Biochemist: A histidine sits among the helices of this site, able both to hydrogen-bond and to lie flat against a neighbouring side chain. It belongs to our target, a DUF2470 domain-containing protein from a Gammaproteobacteria bacterium. The binder is a nanobody, numbered sequentially along its chain.

Target: MKKLSEDDKDGIIEHMNSDHPDAVLLYLRHYAKLPLSESGVIVDVEENEIKVKATIRNKNSGELKNAMVVIPLIRRVETIKEAEHVMVEMFLAAKKALEV

Starting nanobody: QVQLQESGGGLVQAGGSLRLSCAASGNILSISAMGWYRQAPGKERELVASIKLGGGTNYADSVKGRFTISRDNAKNTVYLQMNSLKPEDTAVYYCAAAVRSWNGRPRDGEEAYNYWGQGTQVTVSS

Modelled complex:
Amino acid sequence: MKKLSEDDKDGIIEHMNSDHPDAVLLYLRHYAKLPLSESGVIVDVEENEIKVKATIRNKNSGELKNAMVVIPLIRRVETIKEAEHVMVEMFLAAKKALEV
Amino acid sequence: QVQLQESGGGLVQAGGSLRLSCAASGNILSISAMGWYRQAPGKERELVASIKLGGGTNYADSVKGRFTISRDNAKNTVYLQMNSLKPEDTAVYYCAAAVRSWNGRPRDGEEAYNYWGQGTQVTVSS
Repeated sequence: MKKLSEDDKDGIIEHMNSDHPDAVLLYLRHYAKLPLSESGVIVDVEENEIKVKATIRNKNSGELKNAMVVIPLIRRVETIKEAEHVMVEMFLAAKKALEV
Repeated sequence: QVQLQESGGGLVQAGGSLRLSCAASGNILSISAMGWYRQAPGKERELVASIKLGGGTNYADSVKGRFTISRDNAKNTVYLQMNSLKPEDTAVYYCAAAVRSWNGRPRDGEEAYNYWGQGTQVTVSS
């Protein structure tokens, strides 16, 4: 079964964290159902999921806490081009669902 | 992989204003810059204004102070506000987008515009 190379994973991580922190935030808010997320950093990418270090505001105390959040991809990806398509699709769906 | 749709062109009297819009769809997370180019009859296509993902803008000298490029990230749309229009601004205006590979190495150099809209005619009458 094909797998993403370590270079592909590093490329996805760098691209999304550097250029698209807005998309990472929407993945947390929509797919992980964490509407009080304030930021996130992708720390791992696998064929079926991404792992995000999230900063989340506690609704009652207002305190910020970090959590490791796993976000399933909507489809398995085996190449960086497949990852691009899936993550764009997820971004657009999250934007629509959250009306942003 | 990126589709661009321009709108907002038309006929306007000199001194007037128009606002062009360019909506991007498709692989929008790969767009690193967007811009407007124009081509008048018998002339080469020239840069009018560009805006980078990081917010930096660039303008042709002939439009500085009159045209403003802006981006609405939520709508994936770039605008060109054109004020104090002159007959010399008459041209077909093209939206363009530069994309960056997710596993590409950073390099010095100009943005390469790989995707183009169909163009929208702007005609400024005297």

Structural biologist: That is the target's H15, contacted by the binder's L29 in CDR1 and W102 in CDR3. Every structure and effect here is a computed prediction, with no binding measurements behind it.

Biochemist: How do the binder mutations G26L and N103H change binding?

Structural biologist: They are predicted to erode it. In CDR1, G26 grazes the target's V88 and L92, while N103 in CDR3 rests on target I80. Both replacements add bulk and may crowd the interface, but the mutant has no reliable placement to check.

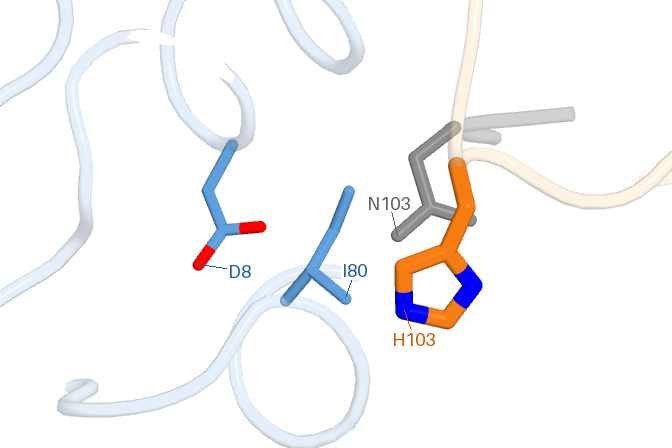
N103H beside target D8 and I80, with the old side chain gray, the new one orange and target residues blue. The close-ups each come from a single predicted structure, whose polar contacts are dashed; the text goes by what most predictions agree on, which may be fewer bonds.

Biochemist: Does S30T with R100E improve binding?

Structural biologist: No, predicted binding worsens, and the docking becomes uncertain. S30 in CDR1 only brushes target E84, but R100 in CDR3 forms a salt bridge with target D19. Glutamate would turn that attraction into repulsion, making it the likelier culprit.

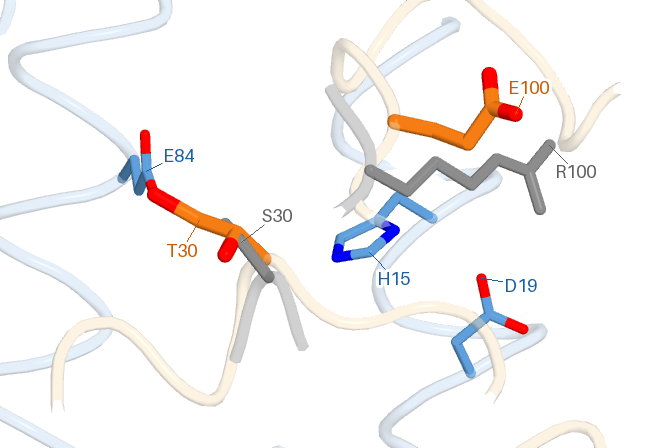
S30T and R100E with target H15, D19 and E84.

Biochemist: Would G26T with S30D strengthen the grip?

Structural biologist: No, the modelled grip weakens, leaving no trustworthy pose. Both original residues make only light contact. Aspartate would bring negative charge near target E84, and threonine would restrict the backbone more than glycine. Either could matter.

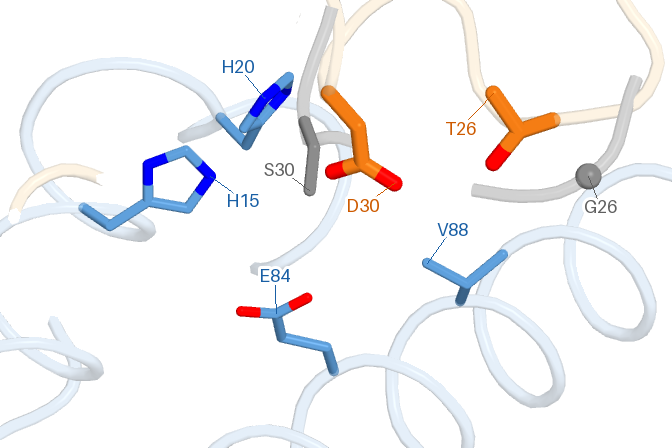
G26T and S30D laid onto the earlier pose, with target H15, H20, E84 and V88.

Biochemist: Against the best design so far, would L53S with N103D be expected to raise or lower binding?

Structural biologist: The prediction is that they lower it. L53 in CDR2 leans on target D19, and serine offers much less surface. Aspartate keeps the shape of N103 but puts a charge against the target's hydrophobic I80. The new contacts can't be read reliably.

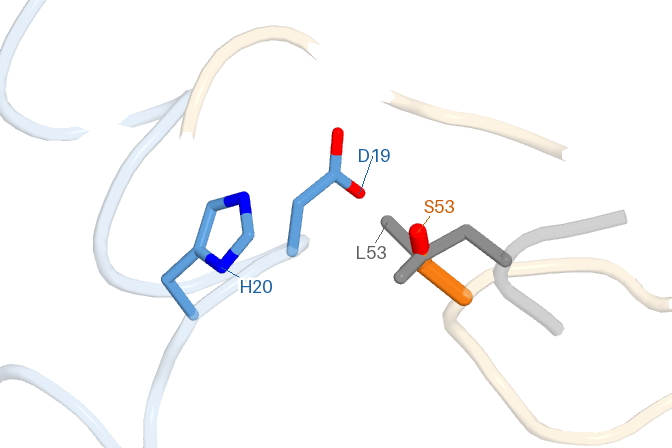
L53S near target D19 and H20.

Biochemist: If we make N27A and L29A, do we lose affinity?

Structural biologist: Yes, predicted affinity falls, and the pose is in doubt. N27 in CDR1 hydrogen-bonds to target E84. L29 nestles among the target's M16, H20, A23, V88 and F91, with backbone hydrogen bonds to H15 and H20. Alanines would remove the bond to E84 and leave that pocket underfilled.

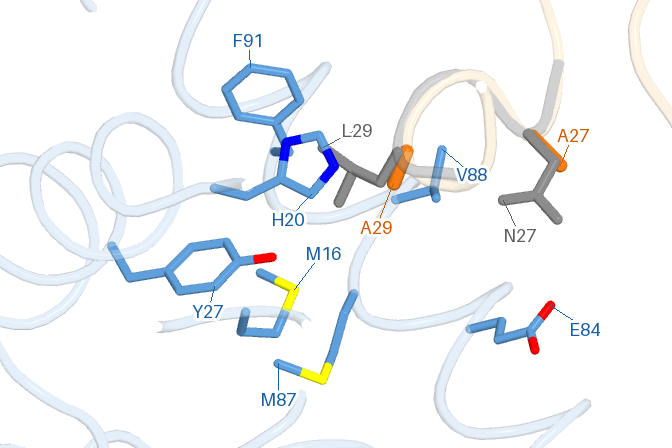
N27A and L29A laid onto the earlier pose, with target residues including M16, H20, E84 and F91.

Biochemist: Is binding diminished with L53K and N103V?

Structural biologist: Yes, in the prediction. Lysine might seem suited to target D19, where L53 rests, and valine to target I80, where N103 rests. Yet no convincing complex emerges, and the old contacts don't explain why.

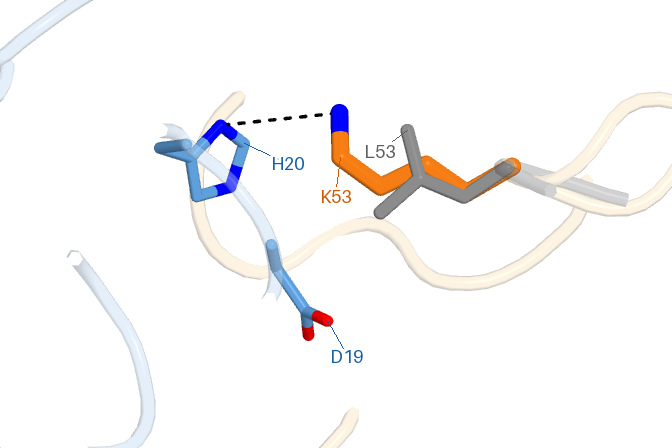
L53K near target D19 and H20.

Biochemist: What do L29Q and L53F do to binding?

Structural biologist: They are expected to reduce it, and the binder's position becomes unclear. Glutamine would put a polar amide in L29's largely hydrophobic pocket, probably at a cost. Phenylalanine may also be too bulky against target D19.

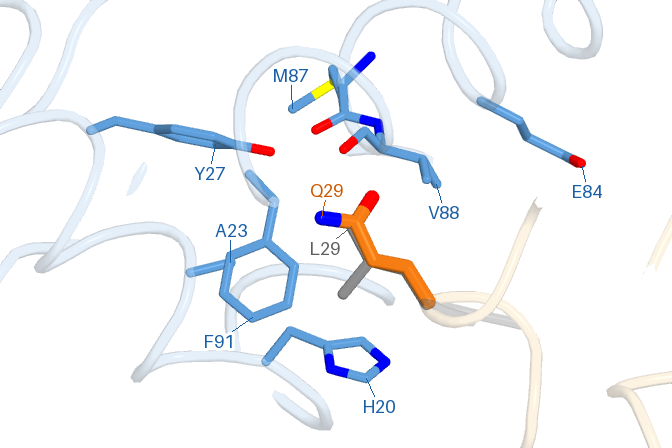
L29Q laid onto the earlier pose, with target residues including H20, M87, V88 and F91.

Biochemist: Does I28M with S30V help?

Structural biologist: No, computed binding is worse, with no dependable pose. I28 in CDR1 lies against target F91, which a flexible methionine may fit less snugly. Valine also removes the S30 hydroxyl near target E84.

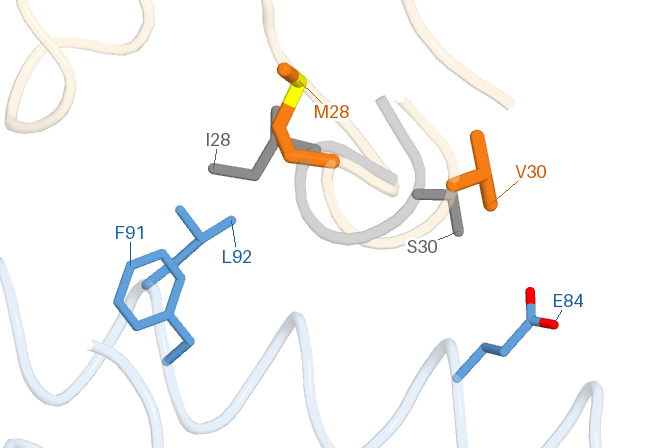
I28M and S30V laid onto the earlier pose, with target E84, F91 and L92.

Biochemist: Would I28A with S30Y tighten the hold?

Structural biologist: No, it is predicted to loosen. Alanine would give up most of I28's contact with target F91, while tyrosine needs far more room beside target E84 than serine does. The docking is too uncertain to confirm either idea.

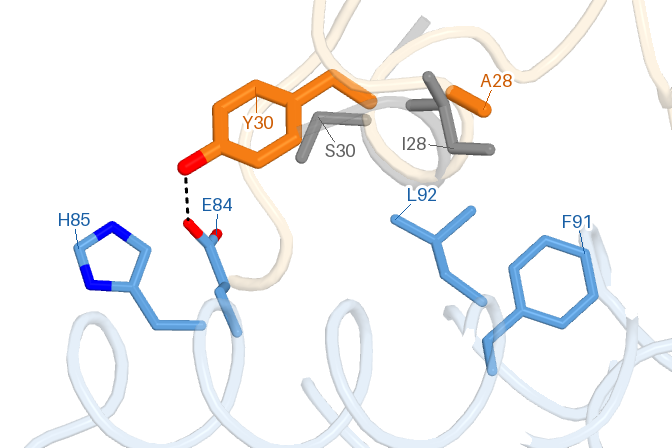
I28A and S30Y with target E84, H85, F91 and L92.

Biochemist: Which way would W102F with D108Y be expected to move binding?

Structural biologist: Up, the model predicts, and this becomes the best design so far. F102 occupies the same pocket as tryptophan, formed by target I12, H15, M16, I80, E84 and M87. The hydrogen bond to H15 gives way to a backbone one with E84. Position 108, also in CDR3, makes no lasting target contact with either side chain.

Elsewhere, binder L29 reaches target M87, the backbone of binder I31 bonds to target H20, and framework R71 forms a salt bridge with target D22. The smaller ring may seat the binder better, but Y108 could also contribute indirectly.

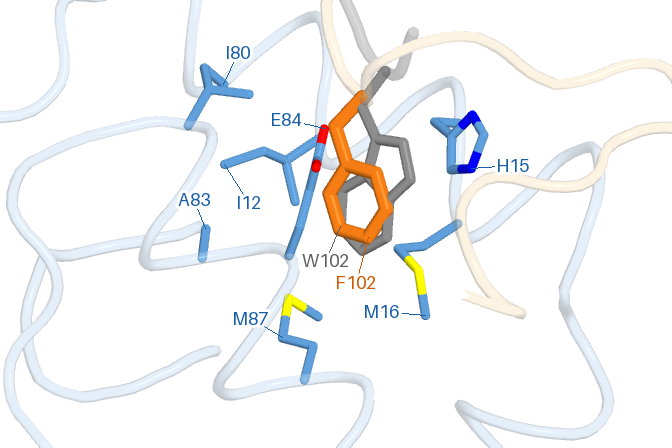
W102F among target I12, H15, M16, I80, A83, E84 and M87.

Biochemist: With those carried forward, do R100N and F102H cost affinity?

Structural biologist: Yes, predicted affinity falls sharply, and no pose is credible. R100 now forms salt bridges with target E14 and D19 and lies against H15. Asparagine lacks its charge and reach, while histidine brings polarity into F102's mostly hydrophobic pocket.

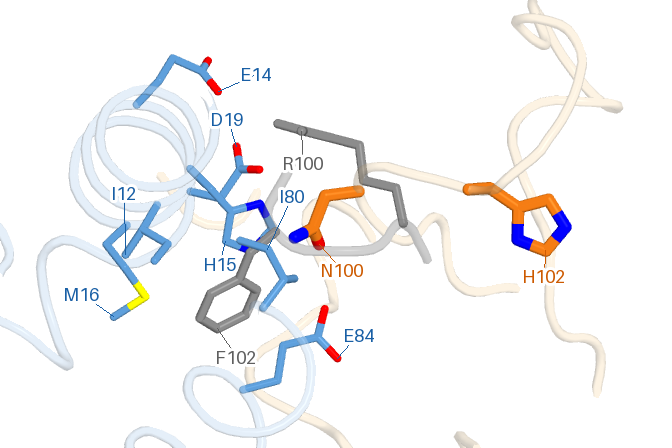
R100N and F102H laid onto the earlier pose, with target residues including E14, H15, D19 and I80.

Biochemist: Is binding reduced by I28V with F102W?

Structural biologist: Yes, greatly, according to the model, which no longer places the binder with confidence. Valine shortens the side chain touching target F91, and tryptophan returns to the CDR3 pocket. That fits a preference for phenylalanine, but the accompanying I28V prevents a clean test.

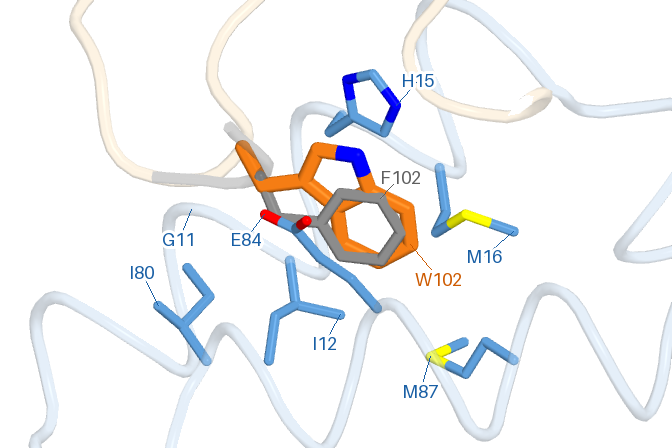
F102W with target residues including I12, H15, M16, I80 and M87.

Biochemist: How do S101V and N114Q affect binding?

Structural biologist: They give a large predicted boost, making this the best design so far. Both lie in CDR3. S101 skims target H15 and E84, V101 skims only H15, and position 114 has no steady target contact before or after.

Around them, binder I28 gains contact with target L92, L53 again rests on target D19, and F102's backbone bonds to target H15. Meanwhile, framework R71, N73 and A74 lose their respective contacts with target D22, K95 and V100. The mutations may act by shaping the loop, though their own contacts don't explain the gain and neither can be singled out.

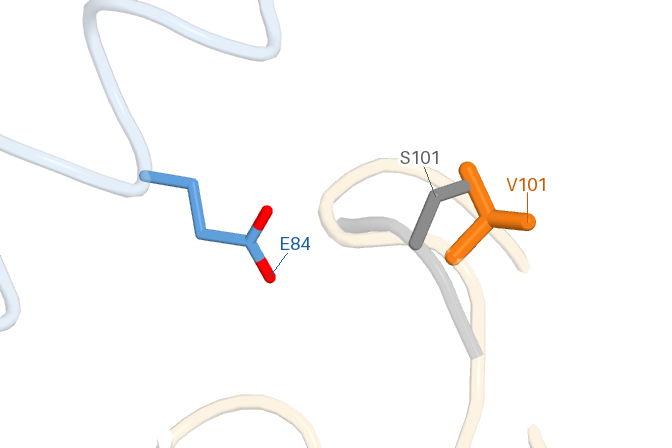
S101V near target E84.

Biochemist: Keeping those too, does I28L with S32T improve binding?

Structural biologist: No, predicted binding is much worse. I28 contacts target F91 and L92, whereas leucine keeps only F91. In CDR1, T32 presses on target D19, which serine just brushes. Binder N76 and R100 gain hydrogen bonds to target K95 and H15 respectively, but F102 loses its backbone bond to H15. Isoleucine's shape may matter here, and new contacts need not mean a better fit.

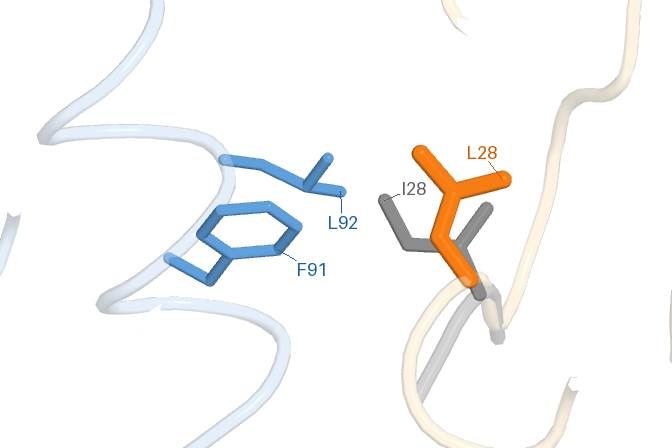
I28L beside target F91 and L92.

Biochemist: Would S30Q with G104D firm up the grip?

Structural biologist: No, the modelled grip is far weaker and the pose unreliable. S30 lies lightly against target H15, H20 and E84, where glutamine may lack room. G104 in CDR3 grazes target E14, which could repel an aspartate.

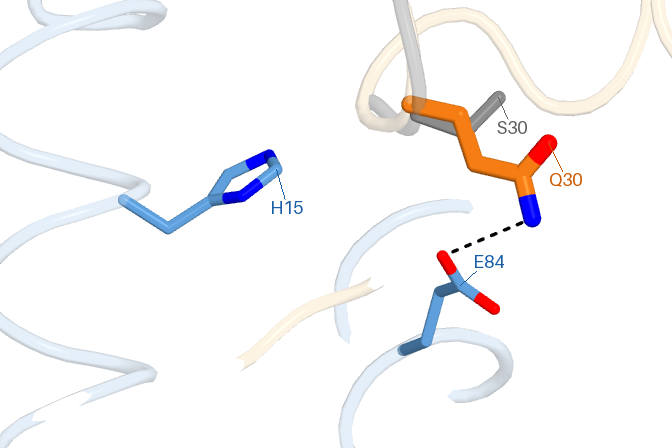
S30Q near target H15 and E84.

Biochemist: Is L53A with N103D predicted to raise or lower binding?

Structural biologist: It is expected to lower it considerably, with no clear docking. Alanine trims the contact with target D19. N103 now hydrogen-bonds to target D8 and touches G11 and I80. Aspartate would lose the amide donor and set its negative charge against D8.

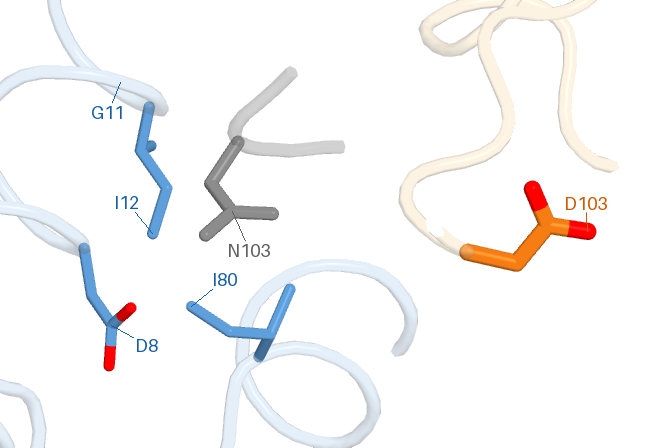
N103D laid onto the earlier pose, with target D8, G11, I12 and I80.

Biochemist: Do we lose affinity with L29S and G54E?

Structural biologist: Yes, a great deal is predicted to go, along with any convincing placement. L29 fills the space among target M16, H20, M87, V88 and F91, for which serine seems too small and polar. G54 in CDR2 skirts target S18 and D19, so glutamate risks repulsion as well.

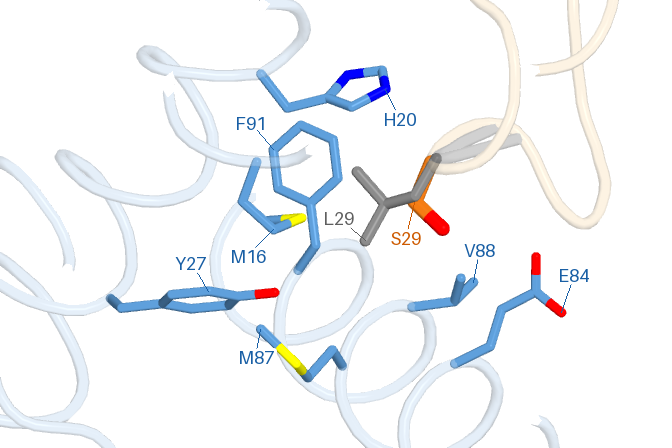
L29S laid onto the earlier pose, with target residues including M16, H20, M87, V88 and F91.

Biochemist: Is binding diminished with N27D and F102G?

Structural biologist: Yes, severely in the prediction, and the pose is doubtful. Aspartate would replace N27's hydrogen bond to target E84 with facing negative charges. Glycine would empty F102's pocket, which now includes target A83. Either could be enough.

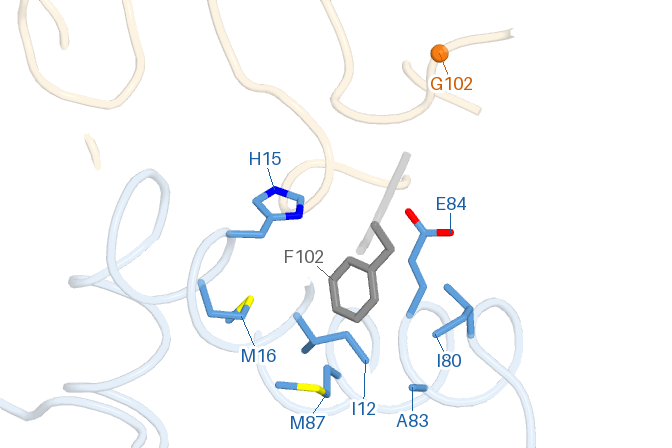
F102G laid onto the earlier pose, with target I12, H15, M16, I80, A83, E84 and M87.

Biochemist: How do G26R and G54P change binding?

Structural biologist: They are expected to erode it badly, leaving no dependable complex. G26 just reaches target V88 and L92, poor partners for a charged arginine. Proline would stiffen CDR2 near target S18 and D19. Such faint contacts explain little, so backbone shape may be involved.

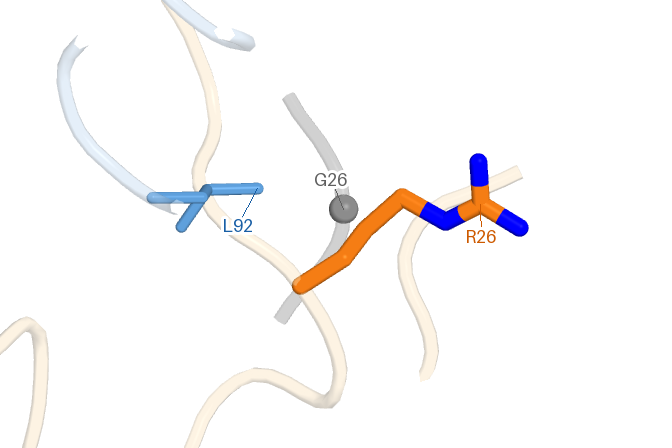
G26R near target L92.

Biochemist: Which design comes out best overall?

Structural biologist: The one carrying S101V, W102F, D108Y and N114Q. Its predicted binding is far better than the starting design's, and its interface is modelled with confidence.

Final nanobody: QVQLQESGGGLVQAGGSLRLSCAASGNILSISAMGWYRQAPGKERELVASIKLGGGTNYADSVKGRFTISRDNAKNTVYLQMNSLKPEDTAVYYCAAAVRVFNGRPRYGEEAYQYWGQGTQVTVSS

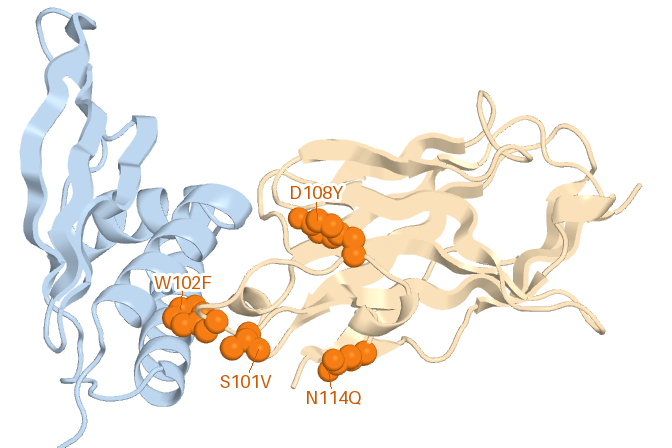
The whole final complex, with the target pale blue, the binder pale orange and the side chains that differ from the start as orange spheres.

Biochemist: So what does this target want from a binder?

Structural biologist: The predictions favor hydrophobic side chains in the pockets around target H15. Binder L29 fits against target M16, M87, V88 and F91, and F102 against target I12, M16, I80 and M87. Binder I28 covers target F91 and L92, while the backbones of L29, I31 and F102 bond to the target's H15 or H20.

Around that core, they favor partners for the target's acids: a positive R100 for E14 and D19, and neutral amides at N27 and N103 for E84 and D8. Binder L53 also rests on D19. V101, Y108 and Q114 are worth keeping, though any help from them looks indirect.

The predictions argue against negative charge facing those acids, small or polar residues in the pockets, and extra bulk at the binder's G26, S30 and G54. Since every mutant changes a pair of residues, each single-position preference remains an inference.